Tuning a minibinder against a PTS EIIB domain

The target is a PTS EIIB type-3 domain-containing protein from Entomoplasmatales, and the sequence used here may be a single domain of it. EIIB domains pass a phosphoryl group to incoming sugars in the bacterial phosphotransferase system. The binding site centres on a glycine-rich loop and the helix that follows it, with further loops on either side.

Target sequence: MKKGLLICSGGISTTMIAKKLNECANGYIEFEAKGIMTDTSWLDYLEDYSILLVSPQIKHMYSKLEEDVQGQIKLIQIEPEFFNLNSITEFWEKNKENI

Starting binder, 77 residues: MSEERIEKLKRIIREFKEKSKNANEDELFRLAYKYELKFDEIAPKMGEEYYDILKSFYKELKRIYLRLLEEVEAKNV

The predicted pose of the binder on its target:
């Protein structure tokens, strides 16, 4: 089973988003939510993840995150209109072929 | 001053607890997102010597959120 990383500032609201994404994925991939303020070690474990989803909270950091991973992992930005419990399913449907 | 910012972080936690205590799941998510952003506005303004205390505030907000989420999910069982 693949592993995916959902990253934000504190890993708080993204916990439920990851849970919803895992329901959508139905065993294809399992997402873990991590915050850059609470977990500074996630870069050490990039090889464990096949994809990194960037939360809207840190959208302004997308380019830096892309540089930091140095092409080891694909990044997809979750736009604000999808970042809620009702619409995250639409994000999955639009992006699942790239995950 | 960083002391003022620490008091603001404490106030943010108290407000989150109060506003969220009767929230349903969707409302709790929106409040958690909103209050996490309030921390994000303050954190860059503090010095590096406050990094550990900032980290502890984010962890405390998460602990409160997860506890409230458990309570909401228990009501839906």
């Amino acid at each position: 089973m693949k592993k995916g990383l959902l990253i934000c500032s504190g890993g708080i609201s993204t916990t439920m988003i990851a849970k919803k994404l895992n329901e959508c994925a139905n065993g294809y991939i399992e997402f873990e939510a991590k915050g850059i303020m609470t977990d500074t070690s996630w870069l050490d474990y990039l090889e464990d993840y096949s994809i990194l989803l960037v939360s809207p909270q840190i959208k302004h950091m997308y380019s830096k995150l892309e540089e930091d991973v140095q092409g080891q992992i694909k990044l997809i930005q979750i736009e604000p209109e999808f970042f809620n419990l009702n619409s995250i399913t639409e994000f999955w449907e639009k992006n699942k072929e790239n995950i | 001053m960083s002391e003022e910012r620490i008091e603001k972080l404490k106030r943010i936690i108290r407000e989150f607890k109060e506003k969220s205590k009767n929230a349903n799941e969707d409302e709790l998510f929106r409040l958690a997102y909103k209050y996490e952003l309030k921390f994000d506005e303050i954190a860059p303004k503090m010095g590096e010597e406050y990094y550990d205390i900032l980290k502890s505030f984010y962890k405390e907000l998460k602990r409160i959120y997860l506890r409230l989420l458990e309570e909401v999910e228990a009501k839906n069982v």

All structures and binding outcomes described here are computed predictions, with no experimental support.

On the target, the loop S9, G10 and G11 leads into a helix carrying I12, S13, M16, I17 and K19. Nearby loops supply M37 and T38, Q57, and the stretch from F83 to N86. The starting binder covers this surface with its second and third helices. From helix 2, binder F29 lies between the target helix and the F83 loop, Y33 and L37 rest against target Q57, and E36 and D40 form hydrogen bonds to the glycine-rich loop. Helix 3 runs from binder Y51, beside target M37, to binder E73, which forms a salt bridge with target K19. Each trial makes one or more swaps in the template, meaning the best design so far, and is judged against it.

Trial 1 makes the swap D26N in helix 2. The variant's predicted binding parallels that of the template. Binder D26 sits at the rim of the interface and only grazes target L85 and N86, and asparagine does the same. The swap removes a negative charge while keeping nearly the same shape, so that charge appears to matter little by itself. The template is unchanged.

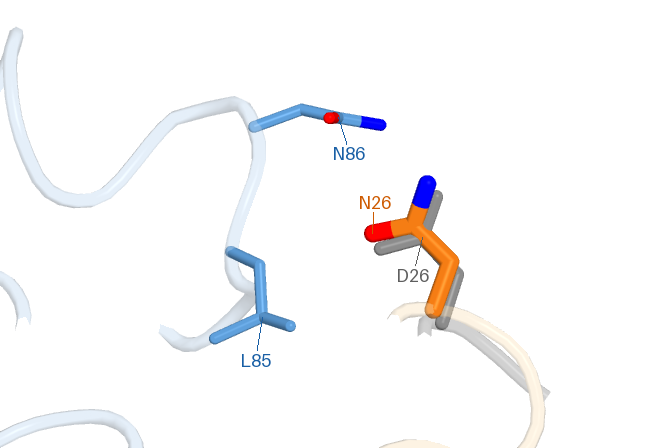
Binder swap D26N beside target L85 and N86, with the old side chain in gray, the new one in orange and target residues in blue. Throughout, dashed lines are the polar contacts of just the one model drawn; the text goes by what most predictions agree on, which may be fewer bonds.

Trial 2 combines Y58T and K62Y in helix 3. Following these swaps, the binder is predicted to bind far more weakly. In the template, binder Y58 lies across target G10, M37 and T38, while binder K62 rests on target G11 and I12 and donates a hydrogen bond to the G11 backbone. Threonine is much shorter than tyrosine, and a rigid ring may fit poorly where a flexible lysine lay. The variant cannot be placed reliably on the target, however, and the loss cannot be assigned to either swap alone. Both are dropped.

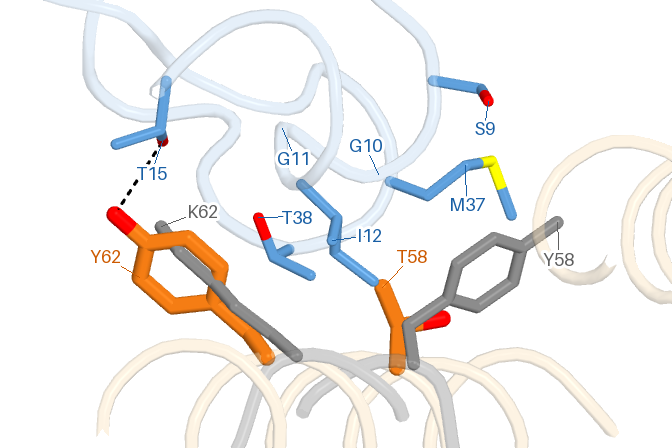
Binder swaps Y58T and K62Y, with target S9 to I12, T15, M37 and T38.

Trial 3 pairs F29M with L37I in helix 2. Against the template, this pair likely loses on predicted binding. The ring of binder F29 fills a largely nonpolar patch formed by target S13, I17, F83, N84 and L85. Methionine keeps most of these neighbours, giving up N84 and reaching M16. At binder position 37, isoleucine only brushes target Q57, against which leucine was seated. Binder K59 also settles onto target T38. Losing the flat ring, loosening the fit at Q57, or both could explain the result, and neither swap is kept.

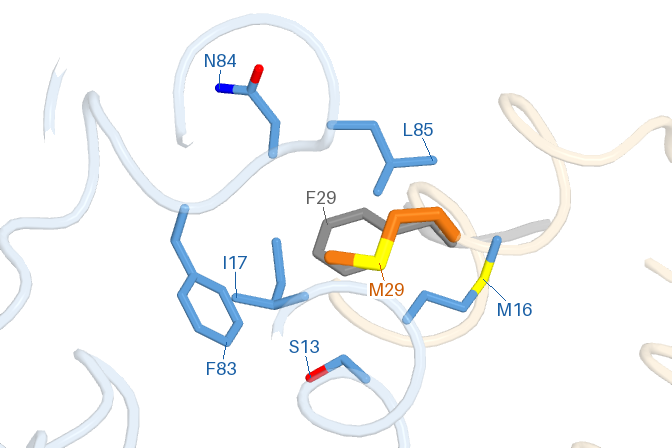
Binder swap F29M among target S13, M16, I17, F83, N84 and L85.

Trial 4 tests F29R. The model predicts impaired binding to the target. No dependable bound arrangement emerges, so the arginine's contacts are unknown. A reasonable inference is that its charged tip, which is costly to strip of water, suits target I17, F83 and L85 less well than a phenyl ring does. The template keeps F29.

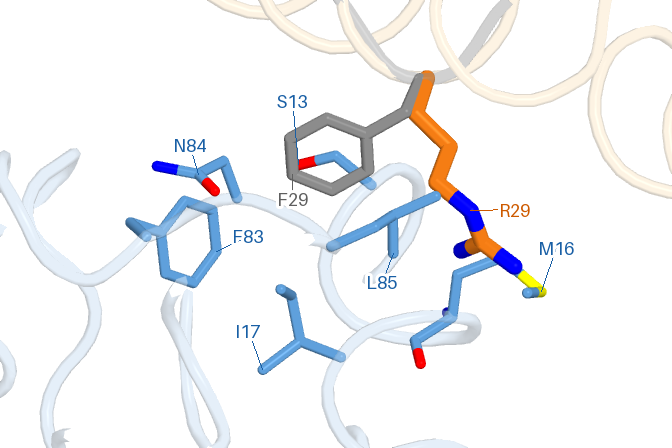
Binder swap F29R, laid onto the template's pose near target I17, F83 and L85.

Trial 5 tests F29I. The modelled interaction between the target and this variant suffers. Again the binder's placement is uncertain. Since isoleucine is strongly nonpolar, hydrophobicity alone seems insufficient at this position. A shorter side chain that branches near the backbone probably cannot span the patch from target S13 to L85 as phenylalanine does. The swap is discarded.

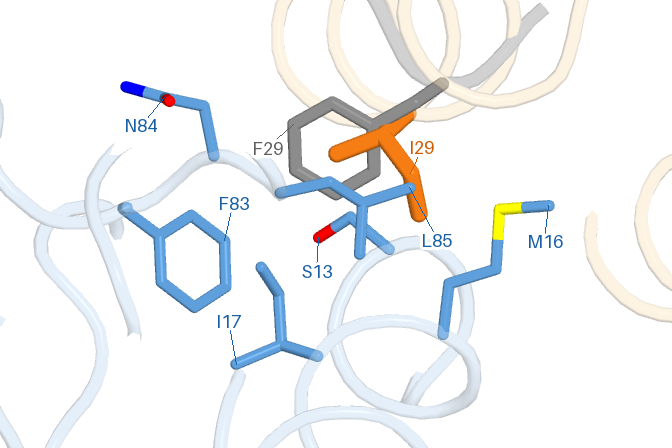
Binder swap F29I, with target S13, M16, I17 and F83 to L85.

Trial 6 introduces Y51P in helix 3. Computed binding to the target is essentially unaltered. Binder Y51 leans on target M37 and forms a hydrogen bond to its backbone, whereas proline makes no lasting contact. These interactions therefore appear dispensable. Proline often disrupts helices, and its position early in this one may explain why it is tolerated. With no gain, the template retains Y51.

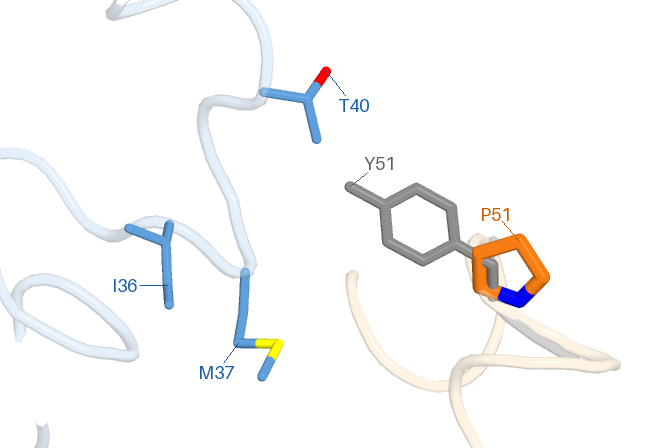
Binder swap Y51P beside target I36, M37 and T40.

Trial 7 makes K55R, one turn further along helix 3. The variant's predicted binding matches the template's. Both lysine and arginine lie against target T38. Each is long, flexible and positively charged, and the larger head of arginine finds no additional partner, which is consistent with a tie. K55 stays.

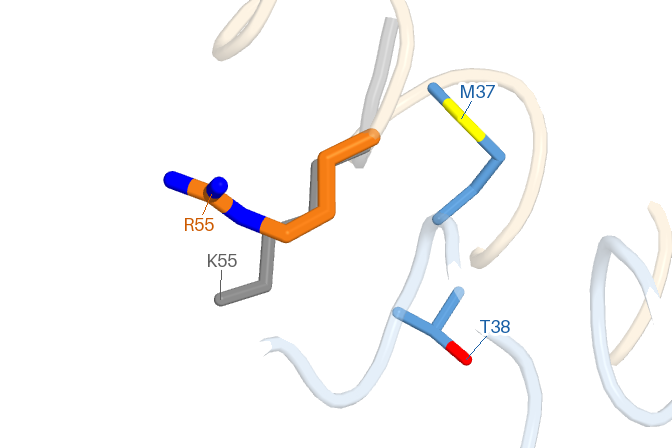
Binder swap K55R next to target M37 and T38.

Trial 8 combines F29I in helix 2 with L69V in helix 3. With these swaps, the binder is expected to bind more weakly. Binder I29 touches target M16 and L85 but misses S13, I17, F83 and N84, supporting the idea that isoleucine lacks reach. Binder L69 had rested on target M16, and the shorter valine has no steady partner. Binder Y51 and K55 also lose their packing against target M37 and T38. Because F29I is already unfavourable alone, the separate effect of L69V remains unknown. Neither is carried forward.

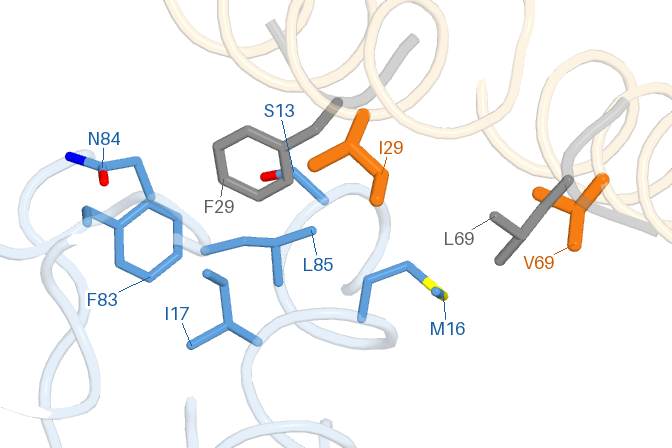
Binder swaps F29I and L69V, with target S13, M16, I17 and F83 to L85.

Trial 9 joins E36W in helix 2 to K59S in helix 3. Against the template, the pair likely loses on predicted binding, and by a wide margin. Binder E36 forms hydrogen bonds to target S9, S13 and Q57 and to the backbone of G10, G11 and S13, and also lies against I12. A loop at the start of a helix often presents backbone NH groups that cradle an anion, a role that bulky, neutral tryptophan cannot fill. Binder K59 merely skims target T38. E36W is thus the likelier cause, although it is not tested alone and the variant has no reliable bound structure. Both swaps are rejected.

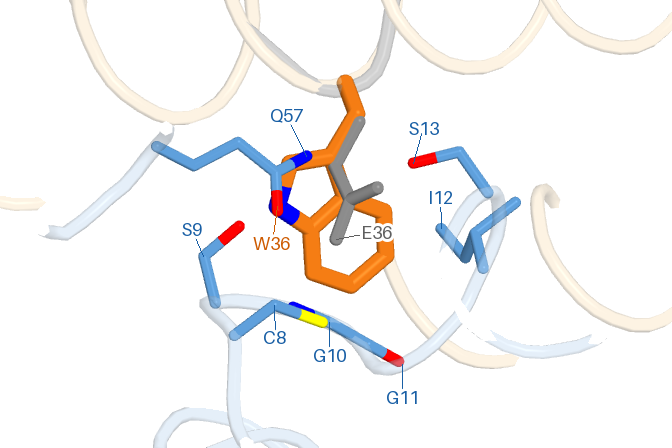
Binder swap E36W, laid onto the template's pose beside target C8 to S13 and Q57.

Trial 10 combines D26N with K59E. The model predicts improved binding to the target. The contacts do not explain this. Binder N26 still only grazes target L85 and N86, and binder E59 is as marginal at target T38 as the lysine was. Target S13 even loses its packing with binder Y33 and its hydrogen bonds to binder E36. The earlier tie for D26N points toward the charge reversal at position 59, or toward the combination, but K59E is not tested alone. The variant, with both swaps, becomes the template.

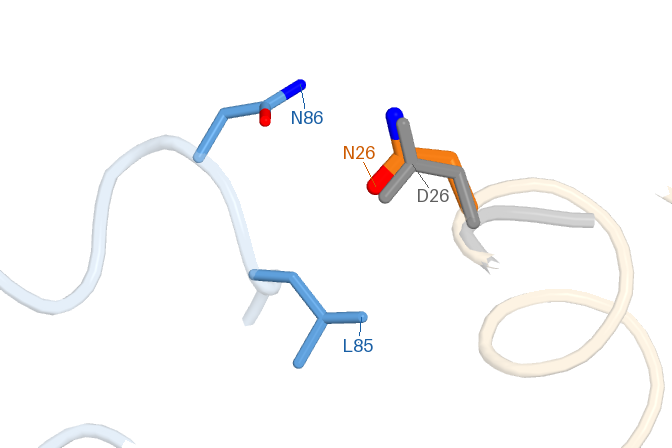
Binder swap D26N, with target L85 and N86.

Trial 11 places E25W in helix 2. The predicted interaction with the target suffers. Binder E25 rests against target L85, whereas tryptophan lies on target M16 instead. Binder F29 also reaches M16, and binder Y33 and E36 recover contact with target S13, while binder K55 leaves target T38. Added contacts evidently do not guarantee a better interface. Losing the L85 contact or the negative charge may be responsible, but the cause is unclear. E25 is retained.

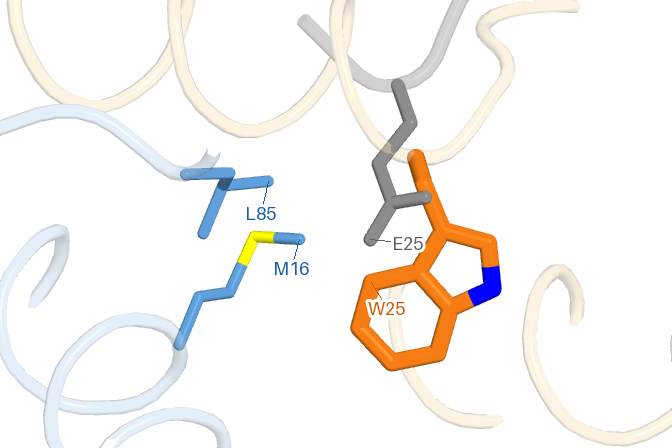
Binder swap E25W near target M16 and L85.

Trial 12 makes Y65M in helix 3. Computed binding to the target is far tighter. Methionine sits on the same target residues as tyrosine did, I12 and M16. Both are nonpolar, and a slim, flexible side chain may fit them better than a rigid ring with a hydroxyl group. Helix 2 also engages more fully: binder F29 reaches target M16, and binder A32 and Y33 settle against target S13, although binder K62 gives up its hydrogen bond to the target G11 backbone. The smaller residue plausibly lets the two binder helices seat more closely around the target helix. Y65M joins the template.

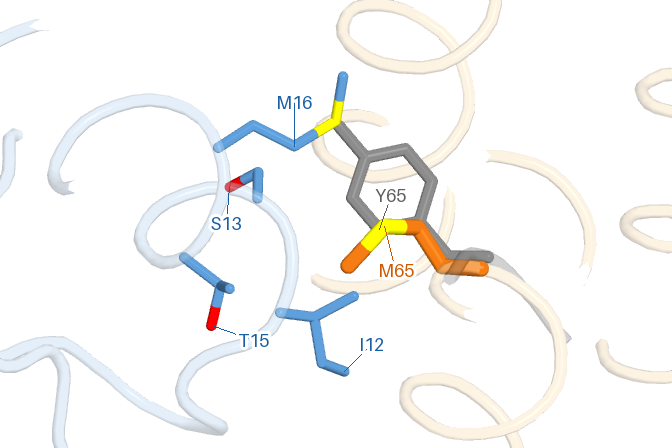
Binder swap Y65M beside target I12, S13, T15 and M16.

Trial 13 pairs A32S with E36L in helix 2. The variant's predicted binding falls far short of the template's. In the current template, binder A32 sits against target S13, and binder E36 forms hydrogen bonds to the target's glycine-rich loop, S13 and Q57. A leucine side chain can make none of these bonds, and serine adds a polar group at a close contact. The variant has no trustworthy placement and the swaps are not separated, but both variants lacking E36 fare very poorly, suggesting that its carboxylate anchors the binder. The template stands.

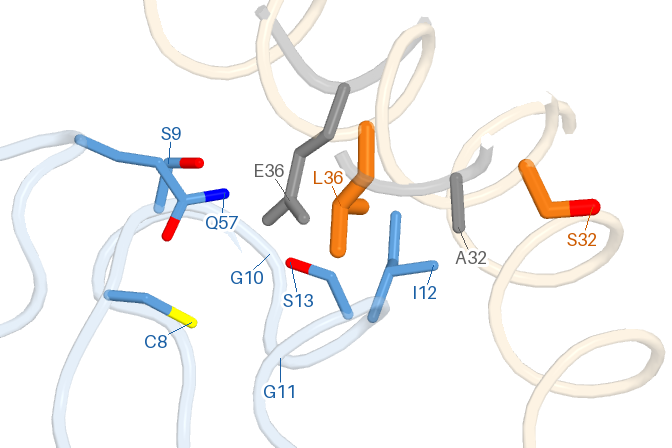
Binder swaps A32S and E36L, laid onto the template's pose beside target C8 to S13 and Q57.

Trial 14 reverses a charge in helix 2 with K34E. After this swap, the binder is predicted to bind about as strongly as before. Neither lysine nor glutamate keeps any contact with the target, so the charge here seems to have little bearing on the interface. The swap is not adopted.

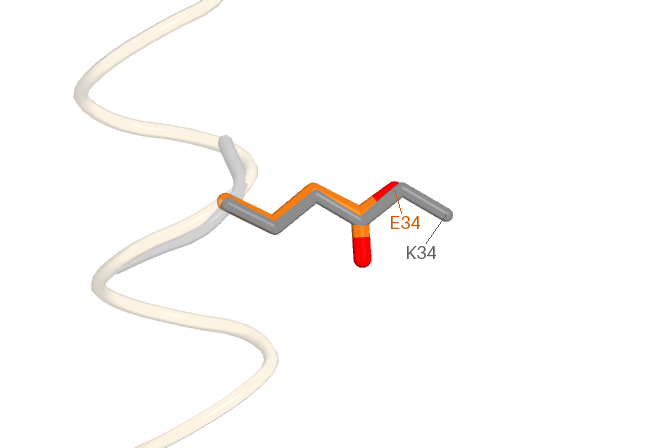
Binder swap K34E, with no target residue near enough to be drawn.

Trial 15 makes R30N, also in helix 2. Against the template, it likely ties on predicted binding. Although binder position 30 adjoins F29, consecutive residues in a helix point about 100 degrees apart, and neither arginine nor asparagine engages the target steadily. R30 stays.

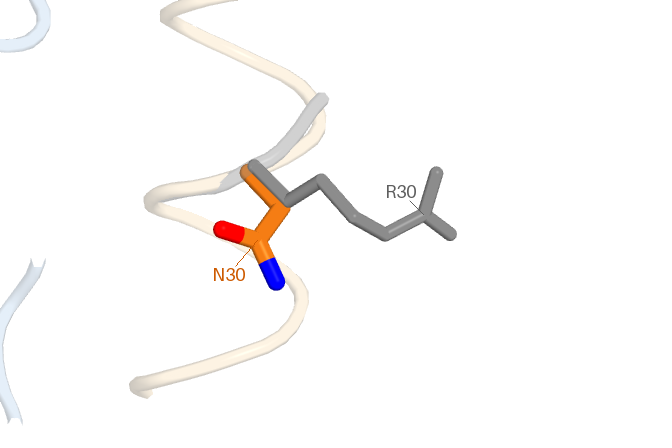
Binder swap R30N, with no target residue within drawing range.

Trial 16 introduces P44F near the end of helix 2. The model predicts essentially unaltered binding. Binder P44 has no lasting target contact, while phenylalanine reaches target S9, M37, I58 and H60. At the same time, binder E36 loses its hydrogen bond to the target G11 backbone. The new packing may be offset by that loss, or may simply contribute little. The template keeps P44.

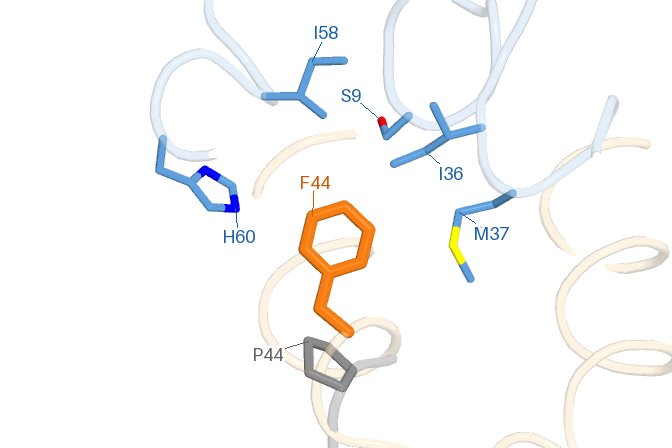
Binder swap P44F among target S9, I36, M37, I58 and H60.

The best design overall is the variant from trial 12, which carries D26N, K59E and Y65M. It is predicted to bind far better than the starting design, and its interface is modelled with confidence.

Final binder: MSEERIEKLKRIIREFKEKSKNANENELFRLAYKYELKFDEIAPKMGEEYYDILKSFYEELKRIMLRLLEEVEAKNV

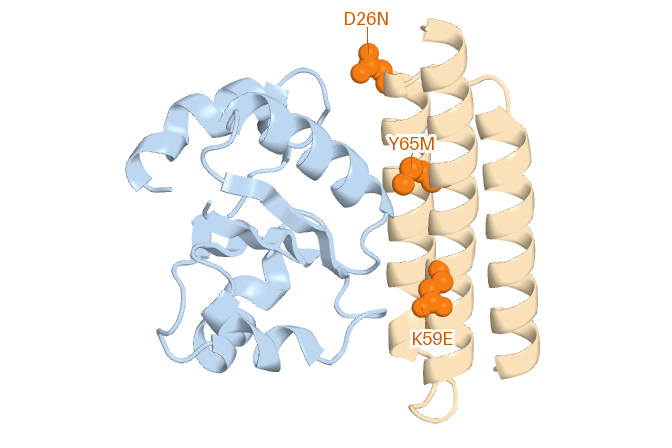
The final complex, with the target in pale blue, the binder in pale orange and the side chains that differ from the start as orange spheres.

For this target, the predictions favor a polar anchor flanked by well-fitted nonpolar side chains. The apparent anchor is a glutamate at binder position 36, hydrogen-bonded to the target's glycine-rich loop, S13 and Q57, with binder D40 also bonding to target S9. Binder position 29 does best with phenylalanine, spanning the target helix and the F83 to L85 loop. At binder position 65, methionine is strongly preferred to tyrosine against target I12 and M16. Around these, the favored design keeps binder E25 on target L85, A32 and Y33 on target S13, and Y58 and K62 along the glycine-rich loop. Binder N26 and E59 help as a pair at the rim, for reasons the contacts leave open.

The predictions disfavor arginine or isoleucine at binder position 29 and tryptophan at 25. They weigh most heavily against the paired swaps that remove E36 or that replace Y58 and K62 together. The swaps tried at binder positions 30, 34, 44, 51 and 55 make little predicted difference, which suggests that a close fit around the target's loop and helix matters more than extra contact at the edges.